# Substitutions in a nanobody against a BppU N-terminal domain-containing protein

The target, a BppU N-terminal domain-containing protein from *Sphingobium jiangsuense*: MRTERMDIRVYRNADYCEDWQLNDNIGAPIDLTGCTLDLKIRANAGQGSIVAAATIDLHDPENGIFTVTIDGASLSSVAGAGEIIRLAYDLRVTYPDGIQAIPVAGHIILTPGVTY

The starting nanobody, numbered sequentially along its chain: QVQLQESGGGVVGPGGSLRLACAFSGRTAKSYTIAWFRQTPGEERDFVAAISSSGLITSYGDFVEGRFTITRDNAKNTVNLQMNFLKPEDTADYYCAAARYVNIRRGYDYWGQGTQVTVSS

Predicted complex (target, then binder):
């Protein structure tokens, strides 16, 4: 499974929430039945404490479809509130046999809000 | 159903710019991820860029190297690909595609007919 790169813009005063689908190299949905999915956010890859984690609802595992939610408030303690901040994230899938894969990685583009 | 129509292709010199547009229609089309792919004769389609329905997720193929920008305007039902610093290697048919969920390289169900981009030396 190739690691795909994508960035997620998250506003400090709002939540991110969208449905994702994982597909294999030929475009077929991946069966995630019995898998565990984790998405963690850090200031830098491989360093420091976890800044936040997404909530993942694997509501259609047979078709590889899940909802990723990142609560903007969970990122409120990140310094530089008036600036655009890049945080590292990845999505890790743990299969029933214990094999782990990183199908998606990238940055959270933490963007200042106006309404508060 | 989702329908897609590309426009903006043409001929440009090396280092030039073009702006492709993907007009999308259909009752649920605003909720779809839209992507651009390109293809040269005899080769597989190559991923160029994707933007989620909210516009909050973007992804680019490695060869883009910061030269292209994908943007979305749901009020106008368009996704645009701004292509700068074009190289002869960018010569291809460019297709837009749609998927129901956040996807990057794979899993696109609807495809446009394509628009030709030619970068001539």
């Amino acid at each position: 499974m190739r690691t795909e790169r994508m960035d997620i813009r998250v506003y400090r005063n709002a939540d991110y929430c969208e449905d994702w689908q994982l597909n294999d190299n030929i475009g077929a949905p991946i069966d995630l039945t019995g898998c565990t999915l984790d998405l963690k956010i850090r200031a830098n890859a491989g360093q420091g404490s976890i800044v936040a984690a997404a909530t993942i609802d694997l509501h259609d595992p047979e078709n590889g479809i899940f909802t990723v939610t990142i609560d903007g408030a969970s990122l409120s303690s990140v310094a530089g509130a008036g600036e655009i901040i890049r945080l590292a994230y990845d999505l890790r899938v743990t299969y029933p046999d214990g094999i782990q894969a990183i199908p998606v990685a990238g940055h959270i583009i933490l963007t200042p809000g106006v309404t508060y | 159903q989702v329908q897609l129509q590309e426009s903006g292709g043409g001929v440009v010199g090396p280092g030039g710019s073009l702006r492709l547009a993907c007009a999308f229609s259909g009752r649920t089309a605003k909720s779809y991820t839209i992507a651009w792919f390109r293809q040269t004769p005899g080769e597989e389609r190559d991923f160029v860029a994707a933007i989620s329905s909210s516009g909050l997720i973007t992804s680019y193929g490695d060869f883009v190297e910061g030269r292209f920008t994908i943007t979305r305007d749901n009020a106008k039902n368009t996704v645009n690909l701004q292509m700068n610093f074009l190289k002869p290697e960018d010569t291809a048919d460019y297709y837009c595609a749609a998927a129901r969920y956040v996807n990057i390289r794979r899993g696109y169900d609807y495809w446009g007919q394509g628009t030709q981009v030619t970068v001539s030396s």

All structures and binding outcomes here are predictions, with no experimental measurements behind them.

## 1. True or false: Ser53Gly with Gly107Asn strengthens predicted binding?

False; predicted binding is essentially unchanged. In the binder's CDR2, position 53 only grazes target Glu18 as either serine or glycine. In CDR3, Asn107 adds hydrogen bonds to target Gln21 and Asn23, but binder Val102 loses its packing against target Asp19, perhaps offsetting the gain. The starting design remains the reference, the best so far.

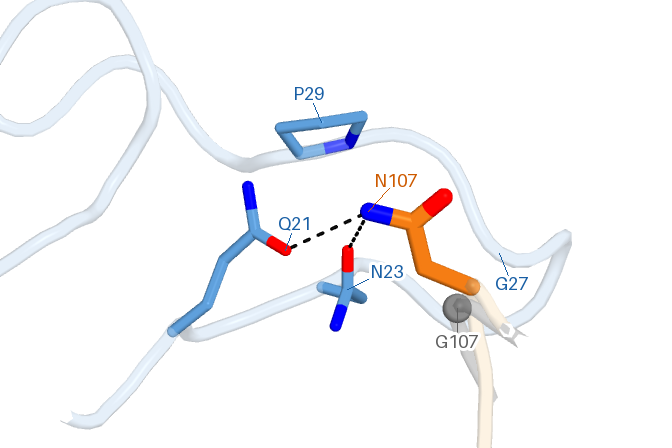
Gly107Asn near target Gln21, Asn23, Gly27 and Pro29, with old in gray, new in orange and the target in blue. Each close-up shows one of several predicted models, with close polar atoms joined by dashes; the text counts only contacts that most of the models share.

## 2. Ile57Tyr with Arg105Trp: keep or toss?

Toss; predicted binding worsens sharply. In the reference, CDR2's Ile57 nestles against target Met6, Ile8, Tyr16 and Trp20, while CDR3's Arg105 forms a salt bridge with target Glu4. The candidate cannot be placed reliably on the target. Crowding of that hydrophobic patch and loss of the charge pair are both plausible causes.

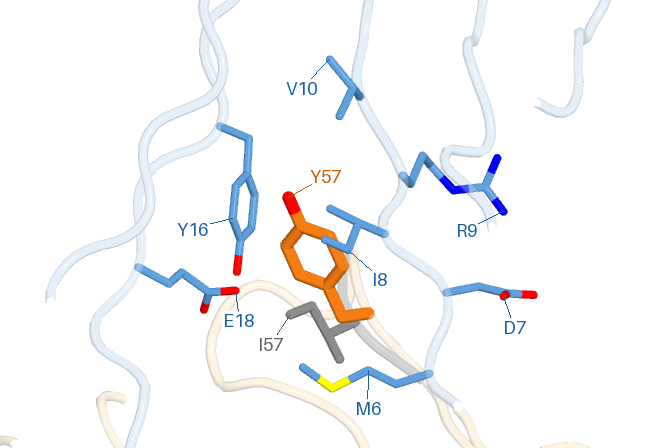
Ile57Tyr laid onto the reference pose, near target Met6, Ile8, Tyr16 and Glu18.

## 3. How is predicted binding affected by Ser52Val with Ser59Asn?

Very negatively. These CDR2 serines hydrogen-bond to target Glu18 and the backbone of target Arg5, respectively. Valine has no hydroxyl to offer, and Asn59 merely brushes Arg5. Binder Thr58 also loses its backbone bond to target Asp7, suggesting that the pair loosens a whole stretch of the binder.

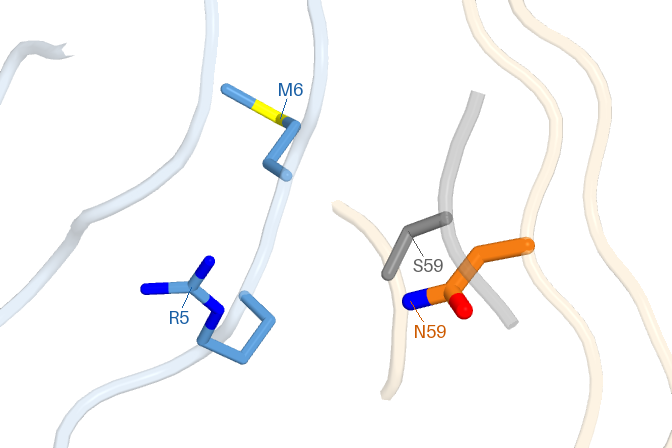
Ser59Asn beside target Arg5 and Met6.

## 4. True or false: Asn103Gln with Gly107Asn strengthens predicted binding?

True; predicted binding improves. Asn103 hydrogen-bonds to target Asn23, whereas the longer glutamine reaches Gln21 as well. Asn107 adds its own bond to Asn23, and binder Ile104 gains a backbone bond to Gln21. Amides both donate and accept hydrogen bonds, which may suit this amide-rich patch. Both CDR3 substitutions enter the new reference, though their separate contributions are unknown.

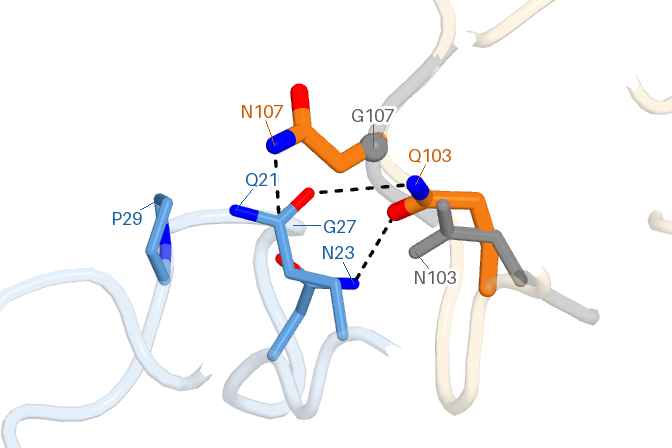
Asn103Gln and Gly107Asn near target Gln21, Asn23, Gly27 and Pro29.

## 5. Gln103His: keep or toss?

Toss; predicted binding is much weaker. Histidine keeps the hydrogen bonds to target Gln21 and Asn23, so its own contacts do not explain the drop. However, binder Asn107 loses its bond to Asn23, and framework Asp62 loses a salt bridge with target Arg2. The rigid ring may disturb how the binder sits.

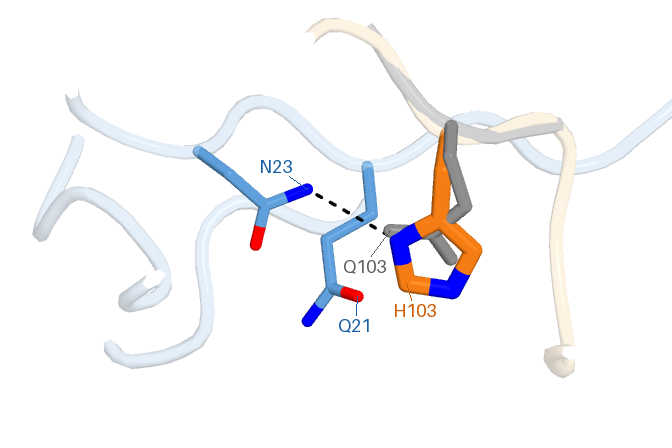
Gln103His beside target Gln21 and Asn23.

## 6. How is predicted binding affected by Ser53Gly with Arg106His?

Positively. CDR3's Arg106 lies near another positive charge, target Arg2. The mostly neutral histidine instead rests against target Asn23, Asn25 and Gly27, hydrogen-bonding to the Asn25 backbone. Gly53 and neighboring Ser54 both gain backbone bonds to target Glu18, although binder Gln103 loses its hydrogen bonds. Reduced repulsion and a closer CDR2 fit could each help, and the pair joins the reference.

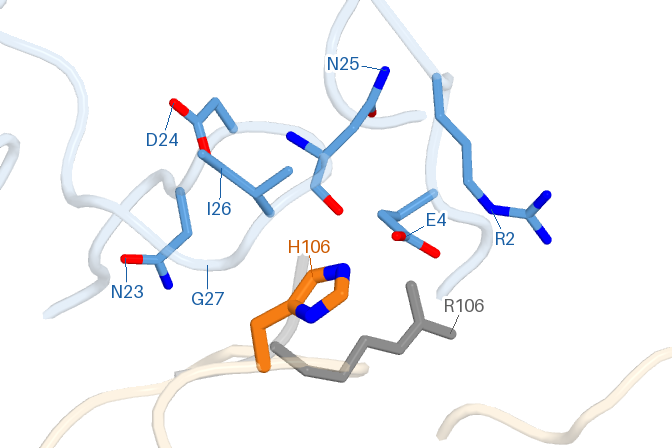
Arg106His near target Arg2, Glu4, Asn23, Asn25 and Gly27.

## 7. True or false: Leu56Phe with His106Phe strengthens predicted binding?

False; predicted binding gets weaker. In CDR2, Phe56 preserves leucine's backbone bond to target Arg9 and its packing against Arg9, Tyr11 and Tyr16. Phe106 touches the same target loop as histidine, but its nonpolar ring cannot hydrogen-bond to the Asn25 backbone. That loss is a likely cause, though Phe56 may contribute.

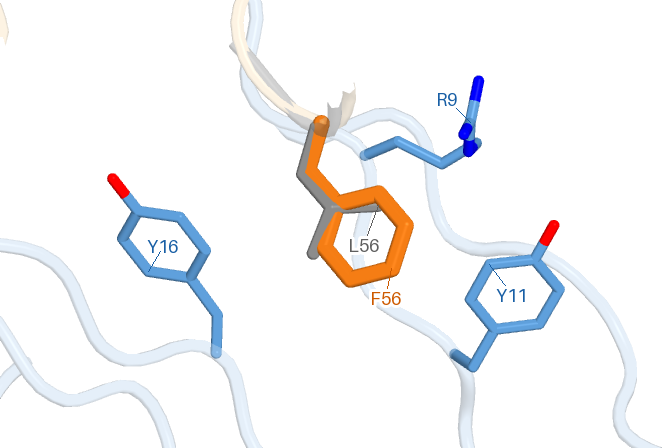
Leu56Phe beside target Arg9, Tyr11 and Tyr16.

## 8. Ser54Arg: keep or toss?

Toss; predicted binding worsens. Binder Ser54 holds target Glu18 through both its backbone and its hydroxyl. Arginine keeps the backbone bond, but its side chain bonds to the backbone of target Cys17 and forms no salt bridge with Glu18. A short donor seems to suit this spot better than a long, charged one.

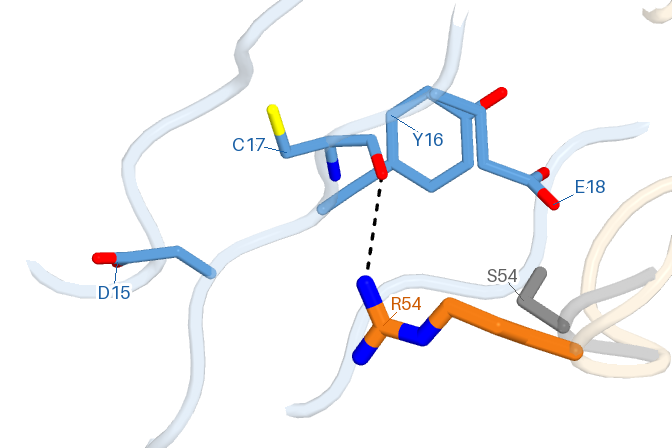
Ser54Arg near target Asp15, Tyr16, Cys17 and Glu18.

## 9. How is predicted binding affected by Tyr101Trp?

It isn't, really. CDR3's Tyr101 lies against target Asp19, Trp20, Gln21 and Ile65, and tryptophan retains all but the Trp20 contact. Either aromatic ring appears able to cover this surface. With nothing gained, the reference keeps tyrosine.

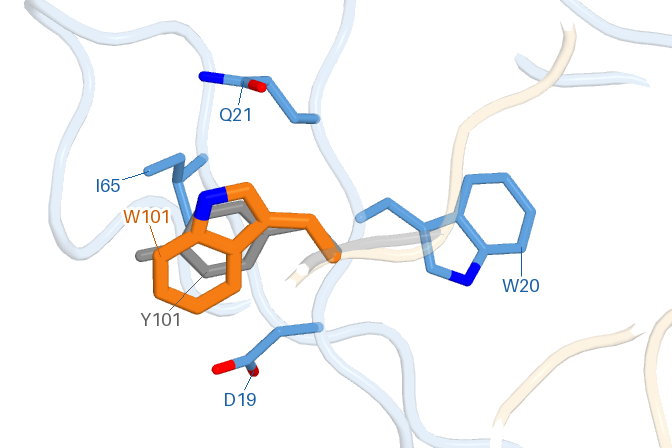
Tyr101Trp against target Asp19, Trp20, Gln21 and Ile65.

## 10. True or false: Ser52Asn with Ile57Pro strengthens predicted binding?

False; predicted binding is far weaker. Ser52's bond to target Glu18 and Ile57's hydrophobic packing both disappear, and neither replacement holds a lasting contact. The binder shifts, and its Ser54 also lets go of Glu18. Disrupting two CDR2 anchors together probably unseats the loop.

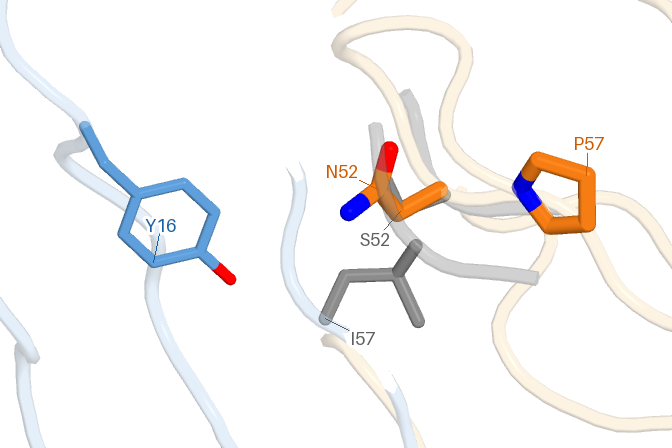
Ser52Asn and Ile57Pro near target Tyr16, with the reference binder laid onto the new pose.

## 11. Thr58Arg with Val102Thr: keep or toss?

Toss; predicted binding falls steeply. Thr58 pairs backbone to backbone with target Asp7, a bond that Arg58 loses despite its complementary charge. In CDR3, Thr102 keeps valine's backbone bonds to target Asp19 and Gln21 and adds a bond to Glu18, but places a hydroxyl beside hydrophobic Met6 and Trp20. Either the broken pairing or that polarity could be responsible.

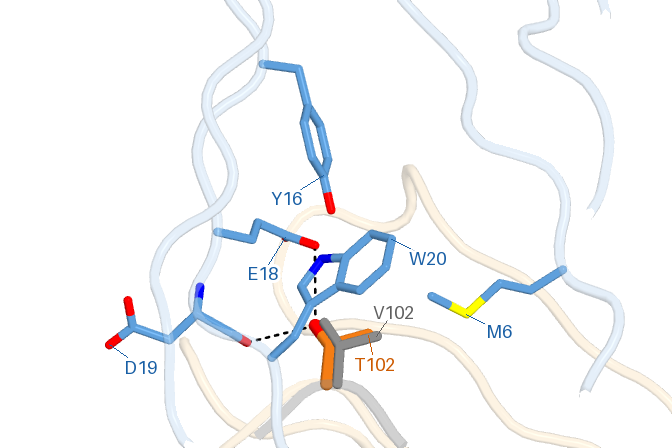
Val102Thr among target Met6, Tyr16, Glu18, Asp19 and Trp20.

## 12. How is predicted binding affected by Ile57Pro alone?

Very negatively. Packing against target Met6, Ile8, Tyr16 and Trp20 vanishes, the binder moves, and its Leu56 loses the backbone bond to target Arg9. Proline restricts the backbone and lacks an amide hydrogen, so it probably distorts the stretch that lies along the target's strand. It causes a large predicted loss even without Ser52Asn.

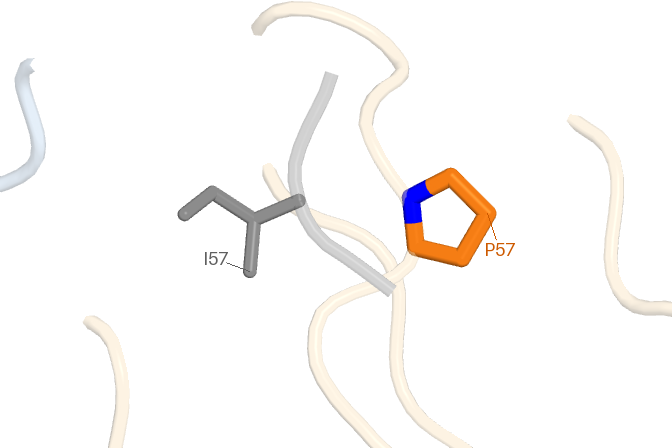
Ile57Pro, with the reference binder laid onto the new pose and no target residue close enough to draw.

## 13. True or false: Ser54Ala with Leu56Gly strengthens predicted binding?

False; predicted binding weakens. Both positions keep their backbone bonds, but Ala54 lacks the hydroxyl that bonds to target Glu18, and Gly56 gives up the packing against target Arg9, Tyr11 and Tyr16. Backbone bonds alone seem insufficient, though the cost cannot be divided between the substitutions.

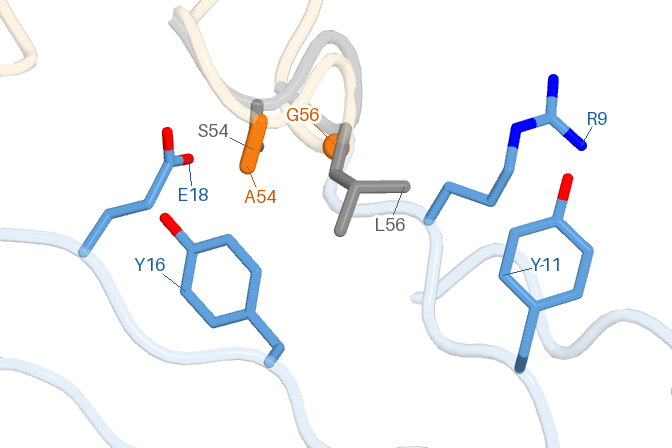
Ser54Ala and Leu56Gly near target Arg9, Tyr11, Tyr16 and Glu18.

## 14. Ser52Arg with Gln103Tyr: keep or toss?

Toss; predicted binding is much worse. In the reference, Ser52 bonds to target Glu18, while Gln103 only skims target Gln21 and Asn23. No dependable binding arrangement emerges for the candidate, so its contacts cannot be read. Both replacements are bulkier, and either may fit poorly.

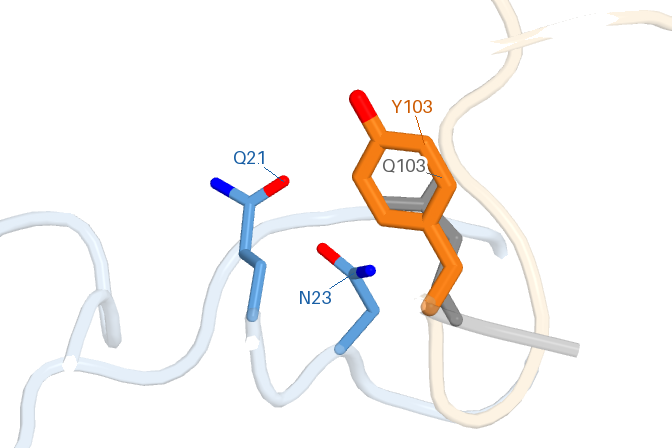
Gln103Tyr near target Gln21 and Asn23.

## 15. How is predicted binding affected by Ile57Val?

Positively. Valine, one carbon smaller, still packs against target Met6, Ile8 and Tyr16 but no longer reaches Trp20. The contacts alone do not explain the gain. Valine may fit more comfortably while retaining the branched, hydrophobic shape that suits a strand. This candidate becomes the reference.

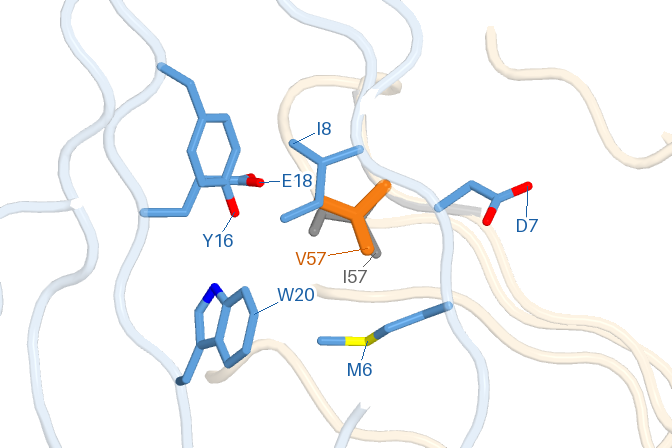
Ile57Val among target Met6, Ile8, Tyr16 and Trp20.

## 16. True or false: Ser54Arg with Ser59Leu strengthens predicted binding?

False; predicted binding gets much weaker. Arg54 again trades the side-chain bond to target Glu18 for one to the Cys17 backbone. Leu59 packs against target Arg5 and Met6 but cannot make serine's bond to the Arg5 backbone. The drop exceeds that from Ser54Arg alone, suggesting that leucine adds a cost, although the reference has since changed. Neither substitution is kept.

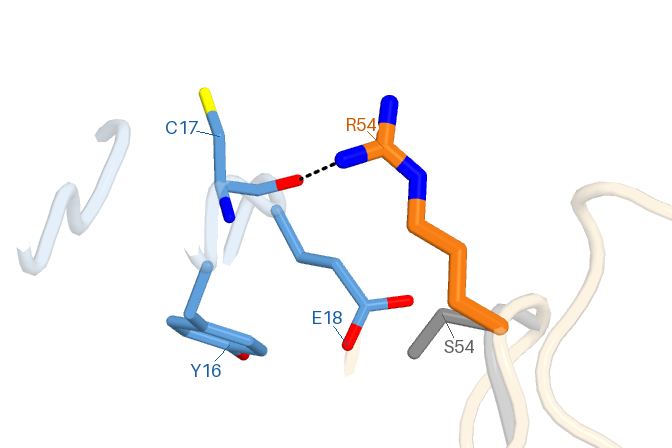
Ser54Arg beside target Tyr16, Cys17 and Glu18.

## What does this target want from a binder?

Candidate 15 is the best overall, carrying Ser53Gly, Ile57Val, Asn103Gln, Arg106His and Gly107Asn. Its interface is modelled with confidence, and its predicted binding is far better than the starting design's.

Final sequence: QVQLQESGGGVVGPGGSLRLACAFSGRTAKSYTIAWFRQTPGEERDFVAAISGSGLVTSYGDFVEGRFTITRDNAKNTVNLQMNFLKPEDTADYYCAAARYVQIRHNYDYWGQGTQVTVSS

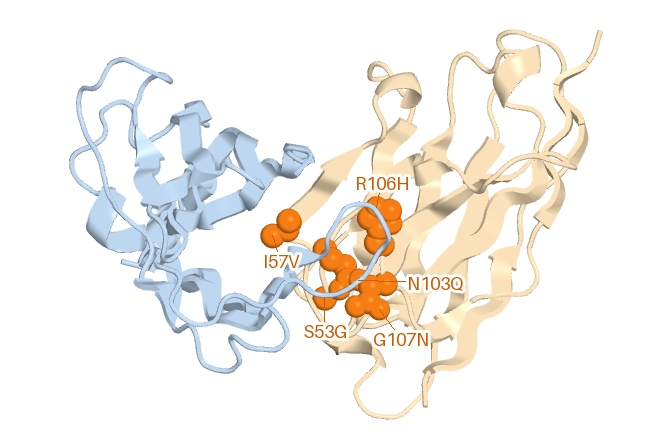
The final complex, with the target in pale blue, the binder in pale orange and the substituted side chains as orange spheres.

The predictions favor backbone pairing with the target's strands: binder Leu56 and Thr58 with target Arg9 and Asp7, and binder Val102 with target Asp19 and Gln21. They favor a compact, branched hydrophobic residue at binder position 57, with valine the best tried. Leucine at 56, valine at 102 and tyrosine or tryptophan at 101 supply further packing.

Around this core, they favor small polar residues. Binder Ser52, Gly53 and Ser54 hold target Glu18, and Ser59 bonds to the target's Arg5 backbone. In CDR3, the preferred combination is Gln103, His106 and Asn107, facing the target's Gln21 to Gly27 stretch. Binder Arg105 and Asp62 retain salt bridges with target Glu4 and Arg2, respectively.

The predictions argue most directly against proline at binder position 57, arginine at 54 and histidine at 103. Evidence from paired substitutions also cautions against enlarging Ser52 or Ser59, placing tyrosine at 57, and removing the hydrogen-bond donor at 106.